User: What is the starting design, and how does it sit on its target?

Reply: It is a nanobody against cytochrome c from Campylobacterota.

Target: MIKSLGIIIAATAILSANENPKGVEGLSKETRALLADEMKHIEKGMHHIFSSIVKGEYEEISKTATDIHNSFIFAQSLTETQRAELKANLPQGFIDLDRSFHAAAAKLSEAAEFEDKAAVEENFSTMTGLCVQCHSTYAAQRFHAFSEQ

Starting nanobody: QVQLVESGGGLVQPGGSLRLSCAASGFTLSTYHMGWFRQDPGKEREFVAALSASGGYIAYADSVKGRFTISRDNAKNTLYLQMNNPKPEDTAVYYCARNRRGRSVSRVSAYIYWGQGTQVTVSS

Predicted structure:
Amino acid sequence: MIKSLGIIIAATAILSANENPKGVEGLSKETRALLADEMKHIEKGMHHIFSSIVKGEYEEISKTATDIHNSFIFAQSLTETQRAELKANLPQGFIDLDRSFHAAAAKLSEAAEFEDKAAVEENFSTMTGLCVQCHSTYAAQRFHAFSEQ
Amino acid sequence: QVQLVESGGGLVQPGGSLRLSCAASGFTLSTYHMGWFRQDPGKEREFVAALSASGGYIAYADSVKGRFTISRDNAKNTLYLQMNNPKPEDTAVYYCARNRRGRSVSRVSAYIYWGQGTQVTVSS
Repeated sequence: MIKSLGIIIAATAILSANENPKGVEGLSKETRALLADEMKHIEKGMHHIFSSIVKGEYEEISKTATDIHNSFIFAQSLTETQRAELKANLPQGFIDLDRSFHAAAAKLSEAAEFEDKAAVEENFSTMTGLCVQCHSTYAAQRFHAFSEQ
Repeated sequence: QVQLVESGGGLVQPGGSLRLSCAASGFTLSTYHMGWFRQDPGKEREFVAALSASGGYIAYADSVKGRFTISRDNAKNTLYLQMNNPKPEDTAVYYCARNRRGRSVSRVSAYIYWGQGTQVTVSS
């Protein structure tokens, strides 16, 4: 028995497990633009963190990782309509990966403040892997290399 | 009101031990990085130890590593510095401080709120 119950029974007596059928494609143009801006911000931040790691610039790592953590789209001041749209269209797995990514960013910032070289490298690697996992699972149409392999 | 009150200082023999306490009020201690610093008269404050909010990271100044231990008791909202095998060079006023985030925990500028300090004197 599926523990997640389907909510929509309007046309039939059959309960069904309902996944978000549209994903990113089901978001309004405005909401997709917010997500795209978040992805651009994260990409710029990840480049800066890499550069800062190889230069040993721990304060820059910490500042940038904190900025990524605070840019978490679900923590932004969204309208109720936008929040409802995200919840209705994004699969729970997408939301979980996003939470894990921003949690790793917080851990990276803490590790950098304590100048823990090994933990900085480990958490940066975790963040990279979460980018790949999310893109390969939920954005293969945008990132075609994942759909062919 | 954010307050930090150090206690437990005093005279200690070389090779003995002493435990400093920092009672925090006006905030939950475990939600902030916390540090211990020390200061000789006329000199800059010197980093001693820091404990992360998560409890997962601890840093020590090289001069005290292996001898001092930072810890906390969240139920008592109190930070500790256990000073084992103190040396005459450890004589100073000891301060606890709350971190503002975003800088290395060993920097004085990473801290905004400070206690009044407690004197530790290690006999020579």

Numbering is sequential along each chain, with no antibody scheme. Every structure and binding outcome here is a computational prediction rather than a measurement.

The nanobody meets an acidic, mostly helical patch. Its His33 in CDR1, Ala50, Ser52, Tyr57 and Ala59 in CDR2, and Val105 in CDR3 surround the target's Phe114. CDR2 serines hydrogen-bond to the target's Glu110, while CDR3 reaches Glu59, Glu113 and Glu115.

User: The binder's His33 lies against the target's Glu110 and Phe114 and hydrogen-bonds to Glu113, while its Arg107 forms a salt bridge with Glu59. Good or bad for binding: His33Lys + Arg107Lys?

Reply: Very bad, by prediction, so the start remains the best design so far. No reliable binding position emerges. A flexible lysine may fit poorly where the histidine ring sat, though the swaps aren't tested separately.

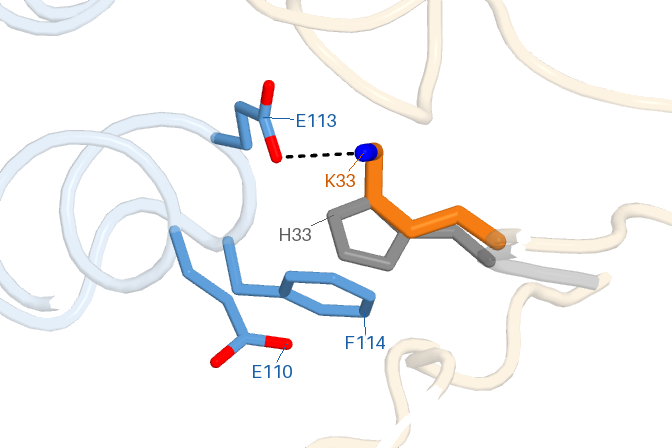
His33Lys near the target's Glu110, Glu113 and Phe114, with the old side chain gray, the new one orange and target residues blue. Throughout, dashed lines are the polar contacts of just the one model drawn; the discussion ignores those that don't recur across predictions.

User: Ser54 hydrogen-bonds to the target's Glu110, and Arg101 forms a salt bridge with its Glu113. Does Ser54His + Arg101Lys improve binding, or is it a liability?

Reply: It's a predicted liability. His54 finds no lasting partner, and Lys101 only grazes the target's Glu113. Losing both polar links probably explains the drop; keeping the positive charge doesn't keep the bridge.

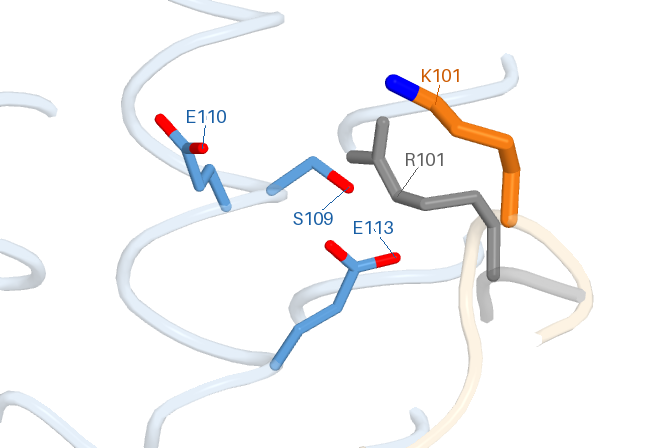
Arg101Lys beside the target's Ser109, Glu110 and Glu113.

User: Tyr57 covers the target's Glu110, Ala111, Phe114, Asp116 and Ala119, and Arg107 pairs with its Glu59. Your verdict on Tyr57Arg + Arg107Lys: a help, a hindrance, or neither?

Reply: Neither, really, in the prediction, so the start stays. Arg57 forms salt bridges with the target's Glu110 and Asp116 but leaves Ala119, while Lys107 hardly reaches Glu59. Gains and losses may cancel. With Lys107 tolerated here, Lys33 looks the likelier cause of the earlier collapse.

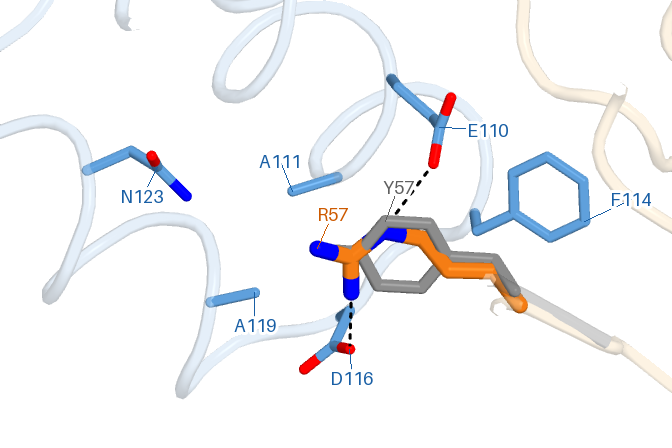
Tyr57Arg among the target's Glu110, Ala111, Phe114, Asp116 and Ala119.

User: Leu51 just brushes the target's Phe114, and Arg101 pairs with its Glu113. Is binding preserved, improved, or reduced following Leu51Phe + Arg101Glu?

Reply: Predicted binding is reduced, and the nanobody's placement becomes uncertain. Glu101 would bring negative charge toward the target's glutamates, although the bulkier Phe51 could also disturb CDR2.

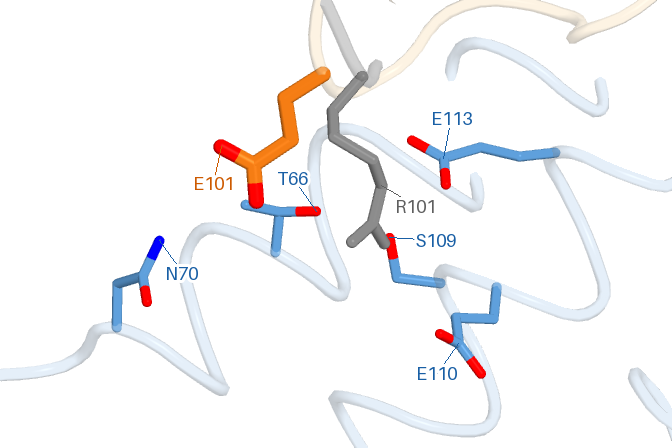
Arg101Glu near the target's Ser109, Glu110 and Glu113.

User: Ser52 hydrogen-bonds to the target's Glu110 and touches Phe114. Val105 rests on the target's Glu113 and Phe114, bonding backbone to backbone with Glu113. Is Ser52Arg + Val105Tyr good or bad?

Reply: Very bad, as modelled, with no dependable docking arrangement. Both swaps put large side chains beside the target's Phe114, so crowding is plausible.

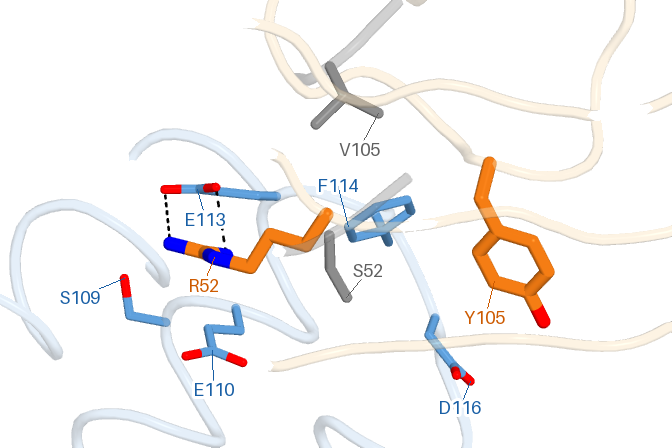
Ser52Arg + Val105Tyr around the target's Glu110, Glu113 and Phe114.

User: Arg103 leans on the target's Glu59, and Ser106 has no consistent contact. Does Arg103Leu + Ser106Phe improve binding, or weaken it?

Reply: It improves predicted binding, making this the best design so far. Leu103 still meets the target's Glu59, and Phe106 now lies against Glu115. The binder's Tyr57 also trades contact with Asp116 for a hydrogen bond to Asn123. Glutamate's side-chain carbons offer nonpolar surface, which may suit both new residues.

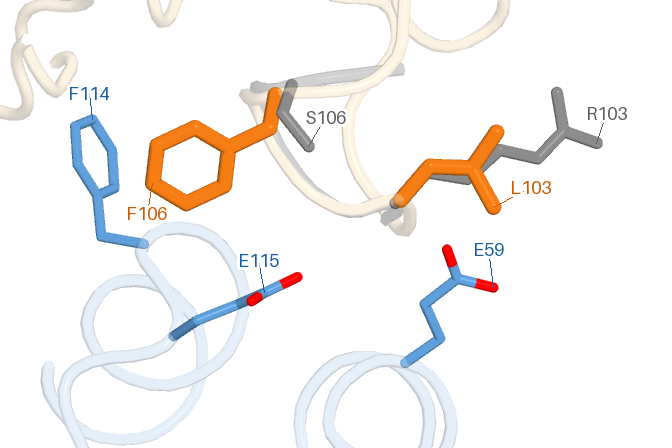
Arg103Leu + Ser106Phe by the target's Glu59, Phe114 and Glu115.

User: Here Ser52 touches the target's Phe114, and Val105 still holds its Glu113 and Phe114. Is Ser52Ile + Val105Asn a help, a hindrance, or neither?

Reply: A large predicted hindrance, leaving no trustworthy placement. Branched isoleucine may crowd the serine's space, and polar asparagine may be a poor neighbour for the target's aromatic ring.

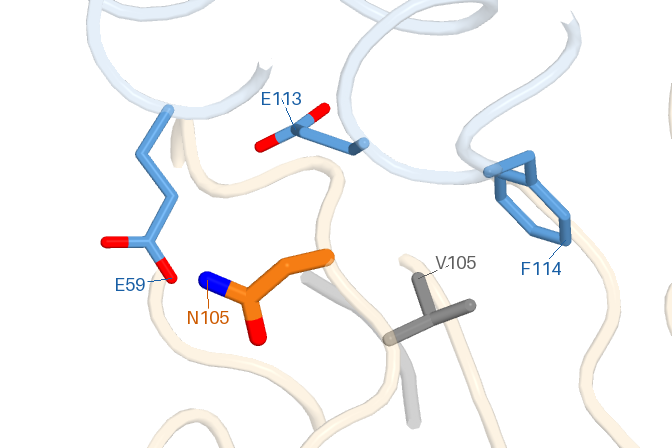
Val105Asn, overlaid on the earlier design's pose, near the target's Glu59, Glu113 and Phe114.

User: His33 contacts the target's Glu110, Glu113 and Phe114, while Gly102 offers only a backbone hydrogen bond to Glu113. Is binding preserved, improved, or reduced following His33Thr + Gly102Asn?

Reply: Improved, in the prediction, and it becomes the best design so far. Thr33 retains the target's Glu113 and Phe114. Asn102 keeps the backbone bond, hydrogen-bonds to the target's Ser62, Thr66 and Ser109, and touches Lys63. The binder's Ser52 regains its bond to Glu110, though Arg101 lets go of Glu113. An amide can both donate and accept hydrogen bonds, which plausibly suits that cluster of hydroxyls, but Thr33 may contribute too.

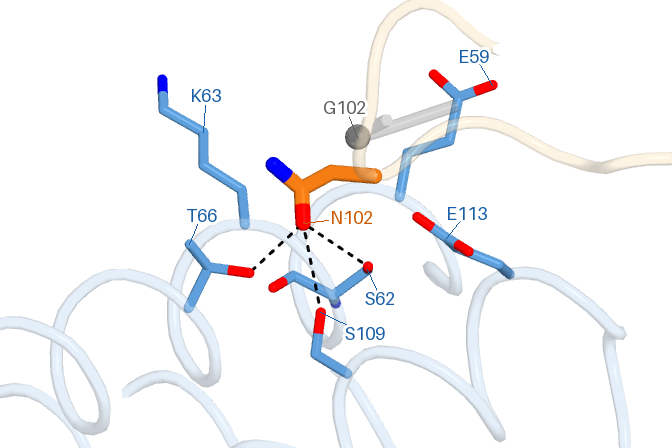
Gly102Asn among the target's Ser62, Lys63, Thr66, Ser109 and Glu113.

User: Ala50 touches the target's Phe114, and Asn102 bonds to those three hydroxyls. Good or bad: Ala50Ile + Asn102Tyr?

Reply: Bad for predicted binding, so neither swap stays. Tyr102 lies against the target's Ser62, Lys63 and Thr66 without the side-chain hydrogen bonds. Ile50 still meets Phe114, but the binder's Ala59 loses it. Bulk seems a poor substitute for polar fit.

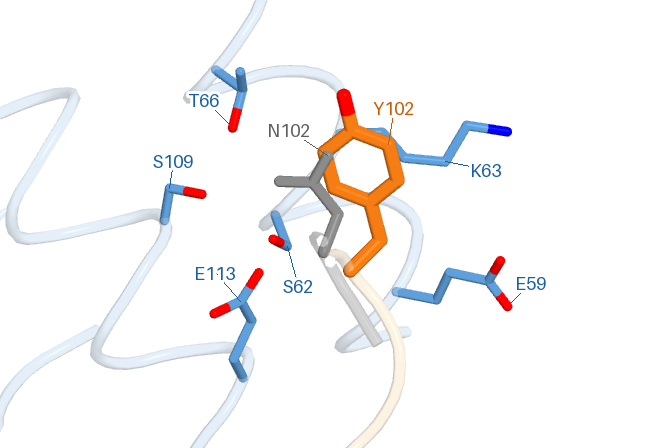
Asn102Tyr beside the target's Ser62, Lys63, Thr66 and Ser109.

User: Asn102 has its hydroxyl partners, and Leu103 rests on the target's Glu59. Does Asn102Gly + Leu103Arg, restoring both original residues, help, or is it a liability?

Reply: It's a severe predicted liability. Gly102 keeps only the backbone bond to the target's Glu113, Arg103 still touches Glu59, and the binder's Ser52 loses Glu110. Thr33 and Phe106 remain, suggesting that the earlier gains depend heavily on one or both reverted positions.

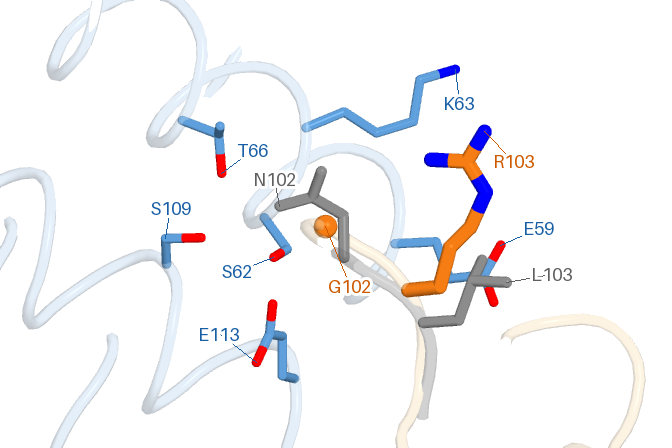
Asn102Gly + Leu103Arg near the target's Glu59, Ser62, Thr66 and Ser109.

User: Leu103 meets the target's Glu59, and Val105 its Glu113 and Phe114. What's your verdict on Leu103Val + Val105Tyr?

Reply: A predicted hindrance. Val103 still reaches the target's Glu59. Tyr105 keeps Phe114 and the backbone bond but no longer nestles against Glu113, so compact valine probably fits better there. Since this design still docks, Arg52 may have driven the earlier collapse with Tyr105.

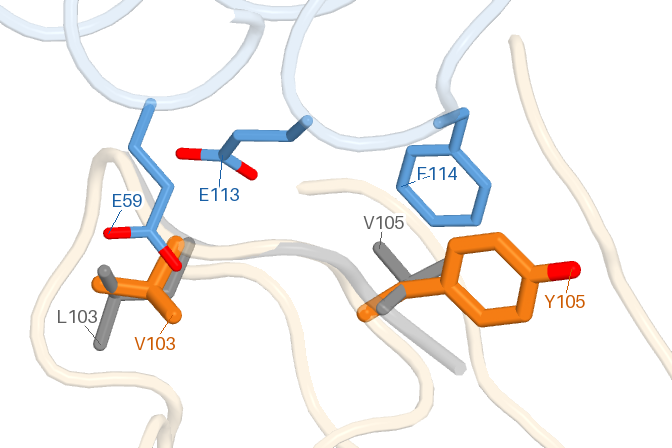
Leu103Val + Val105Tyr by the target's Glu59, Glu113 and Phe114.

User: Ala53's backbone bonds to the target's Glu110, and Asn102 links its Ser62, Thr66 and Ser109. Is binding preserved, improved, or reduced following Ala53Asn + Asn102Ser?

Reply: Reduced, as computed. Ser102 bonds to only the target's Thr66 among those three, perhaps being too short to span them. The binder's Asn53 scarcely meets Glu110, and Ser52 loses it too, so either loop could be responsible.

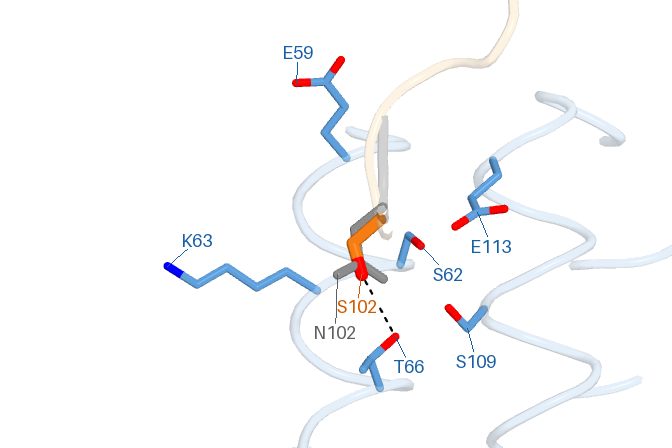
Asn102Ser among the target's Ser62, Lys63, Thr66 and Ser109.

User: Ile58 grazes the target's Phe114, and Val105 has its backbone bond to the target's Glu113. Is Ile58Ser + Val105Pro good or bad?

Reply: Bad, by prediction. Ser58 remains peripheral. Pro105 touches the target's Glu113 and Phe114, but proline has no backbone NH to donate, and that bond disappears. So do the bonds from the binder's Asn102 to Glu113 and Ser104 to Glu115, suggesting that CDR3 loses its alignment.

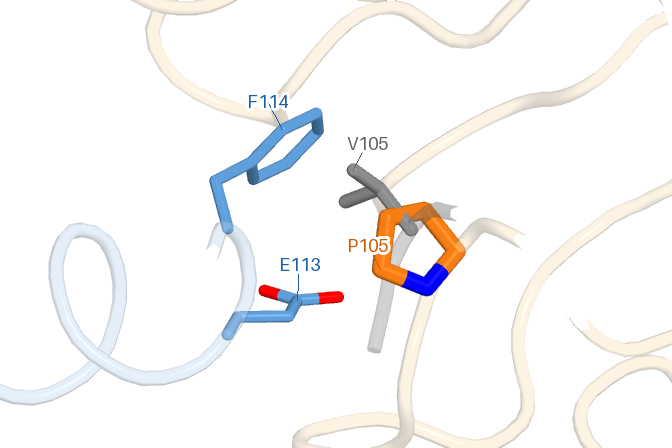
Val105Pro against the target's Glu113 and Phe114.

User: Ser54 bonds to the target's Glu110 through backbone and side chain, and Leu103 leans on its Glu59. Does Ser54Asp + Leu103Val improve binding, or is it a liability?

Reply: It's a liability in the model. Asp54 places negative charge beside the target's Glu110, probably repelling it, and the shorter Val103 only skims Glu59. The binder's Ser52 and Thr33 lose hydrogen bonds, and Arg101's renewed salt bridge to Glu113 apparently doesn't compensate.

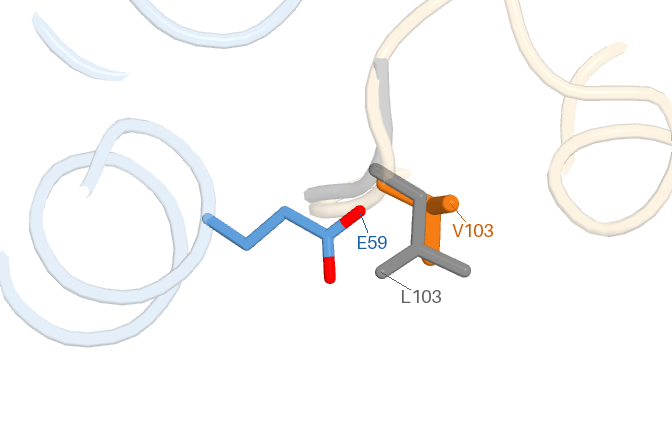
Leu103Val next to the target's Glu59.

User: Tyr57 covers the target's Glu110, Ala111, Phe114 and Ala119, while Asn99 hardly reaches its Glu113. Is Tyr57Phe + Asn99His a help, a hindrance, or neither?

Reply: A predicted help, so both swaps stay. Phe57 keeps those contacts and adds the target's Lys107, while His99 settles against Glu113. The binder's Thr33 loses its hydrogen bond there. Tyrosine's hydroxyl seems dispensable, and either ring may improve the fit.

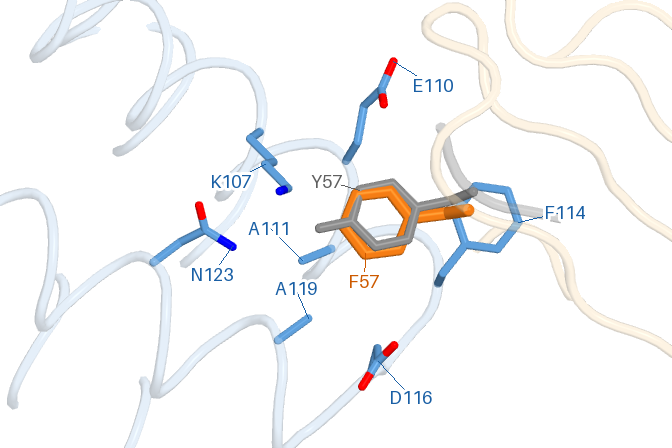
Tyr57Phe among the target's Lys107, Glu110, Ala111, Phe114 and Ala119.

User: Which design is best overall?

Reply: That last one, carrying His33Thr + Tyr57Phe + Asn99His + Gly102Asn + Arg103Leu + Ser106Phe. It is predicted to bind far better than the start, with a confidently modelled interface.

Final nanobody: QVQLVESGGGLVQPGGSLRLSCAASGFTLSTYTMGWFRQDPGKEREFVAALSASGGFIAYADSVKGRFTISRDNAKNTLYLQMNNPKPEDTAVYYCARHRRNLSVFRVSAYIYWGQGTQVTVSS

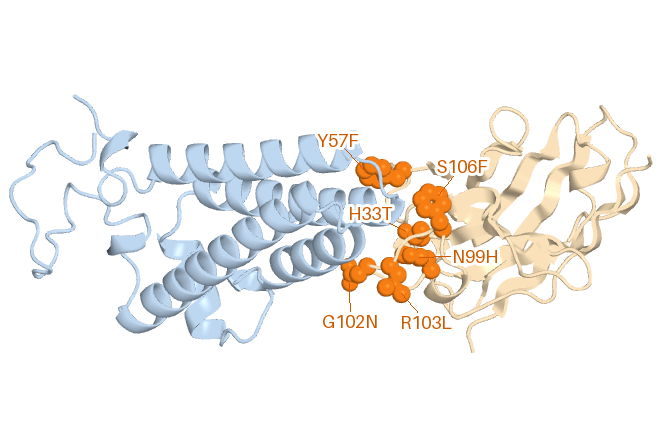
The final complex, with the target pale blue, the binder pale orange and side chains that differ from the start as orange spheres.

User: What does this target want from a binder?

Reply: The predictions favor enclosing the target's Phe114 with the binder's compact Thr33, Ala50, Ser52, Ala59 and Val105, plus Phe57, where arginine is also tolerated. They favor small residues at binder positions 52 to 54 for hydrogen bonding to the target's Glu110, and Asn102 for spanning its Ser62, Thr66 and Ser109. The binder's backbone at 102 and 105 should stay bonded to Glu113.

Around the edges, the favored design sets Leu103 and Arg107 against the target's Glu59, His99 against Glu113, and Ser104 and Phe106 against Glu115. Close fit seems to matter more than extra positive charge.

The predictions disfavor designs with lysine at binder position 33, bulk at 50 or 52, acids at 54 or 101, or replacements for Asn102 or Val105. Because the swaps come in pairs, each individual preference remains an inference.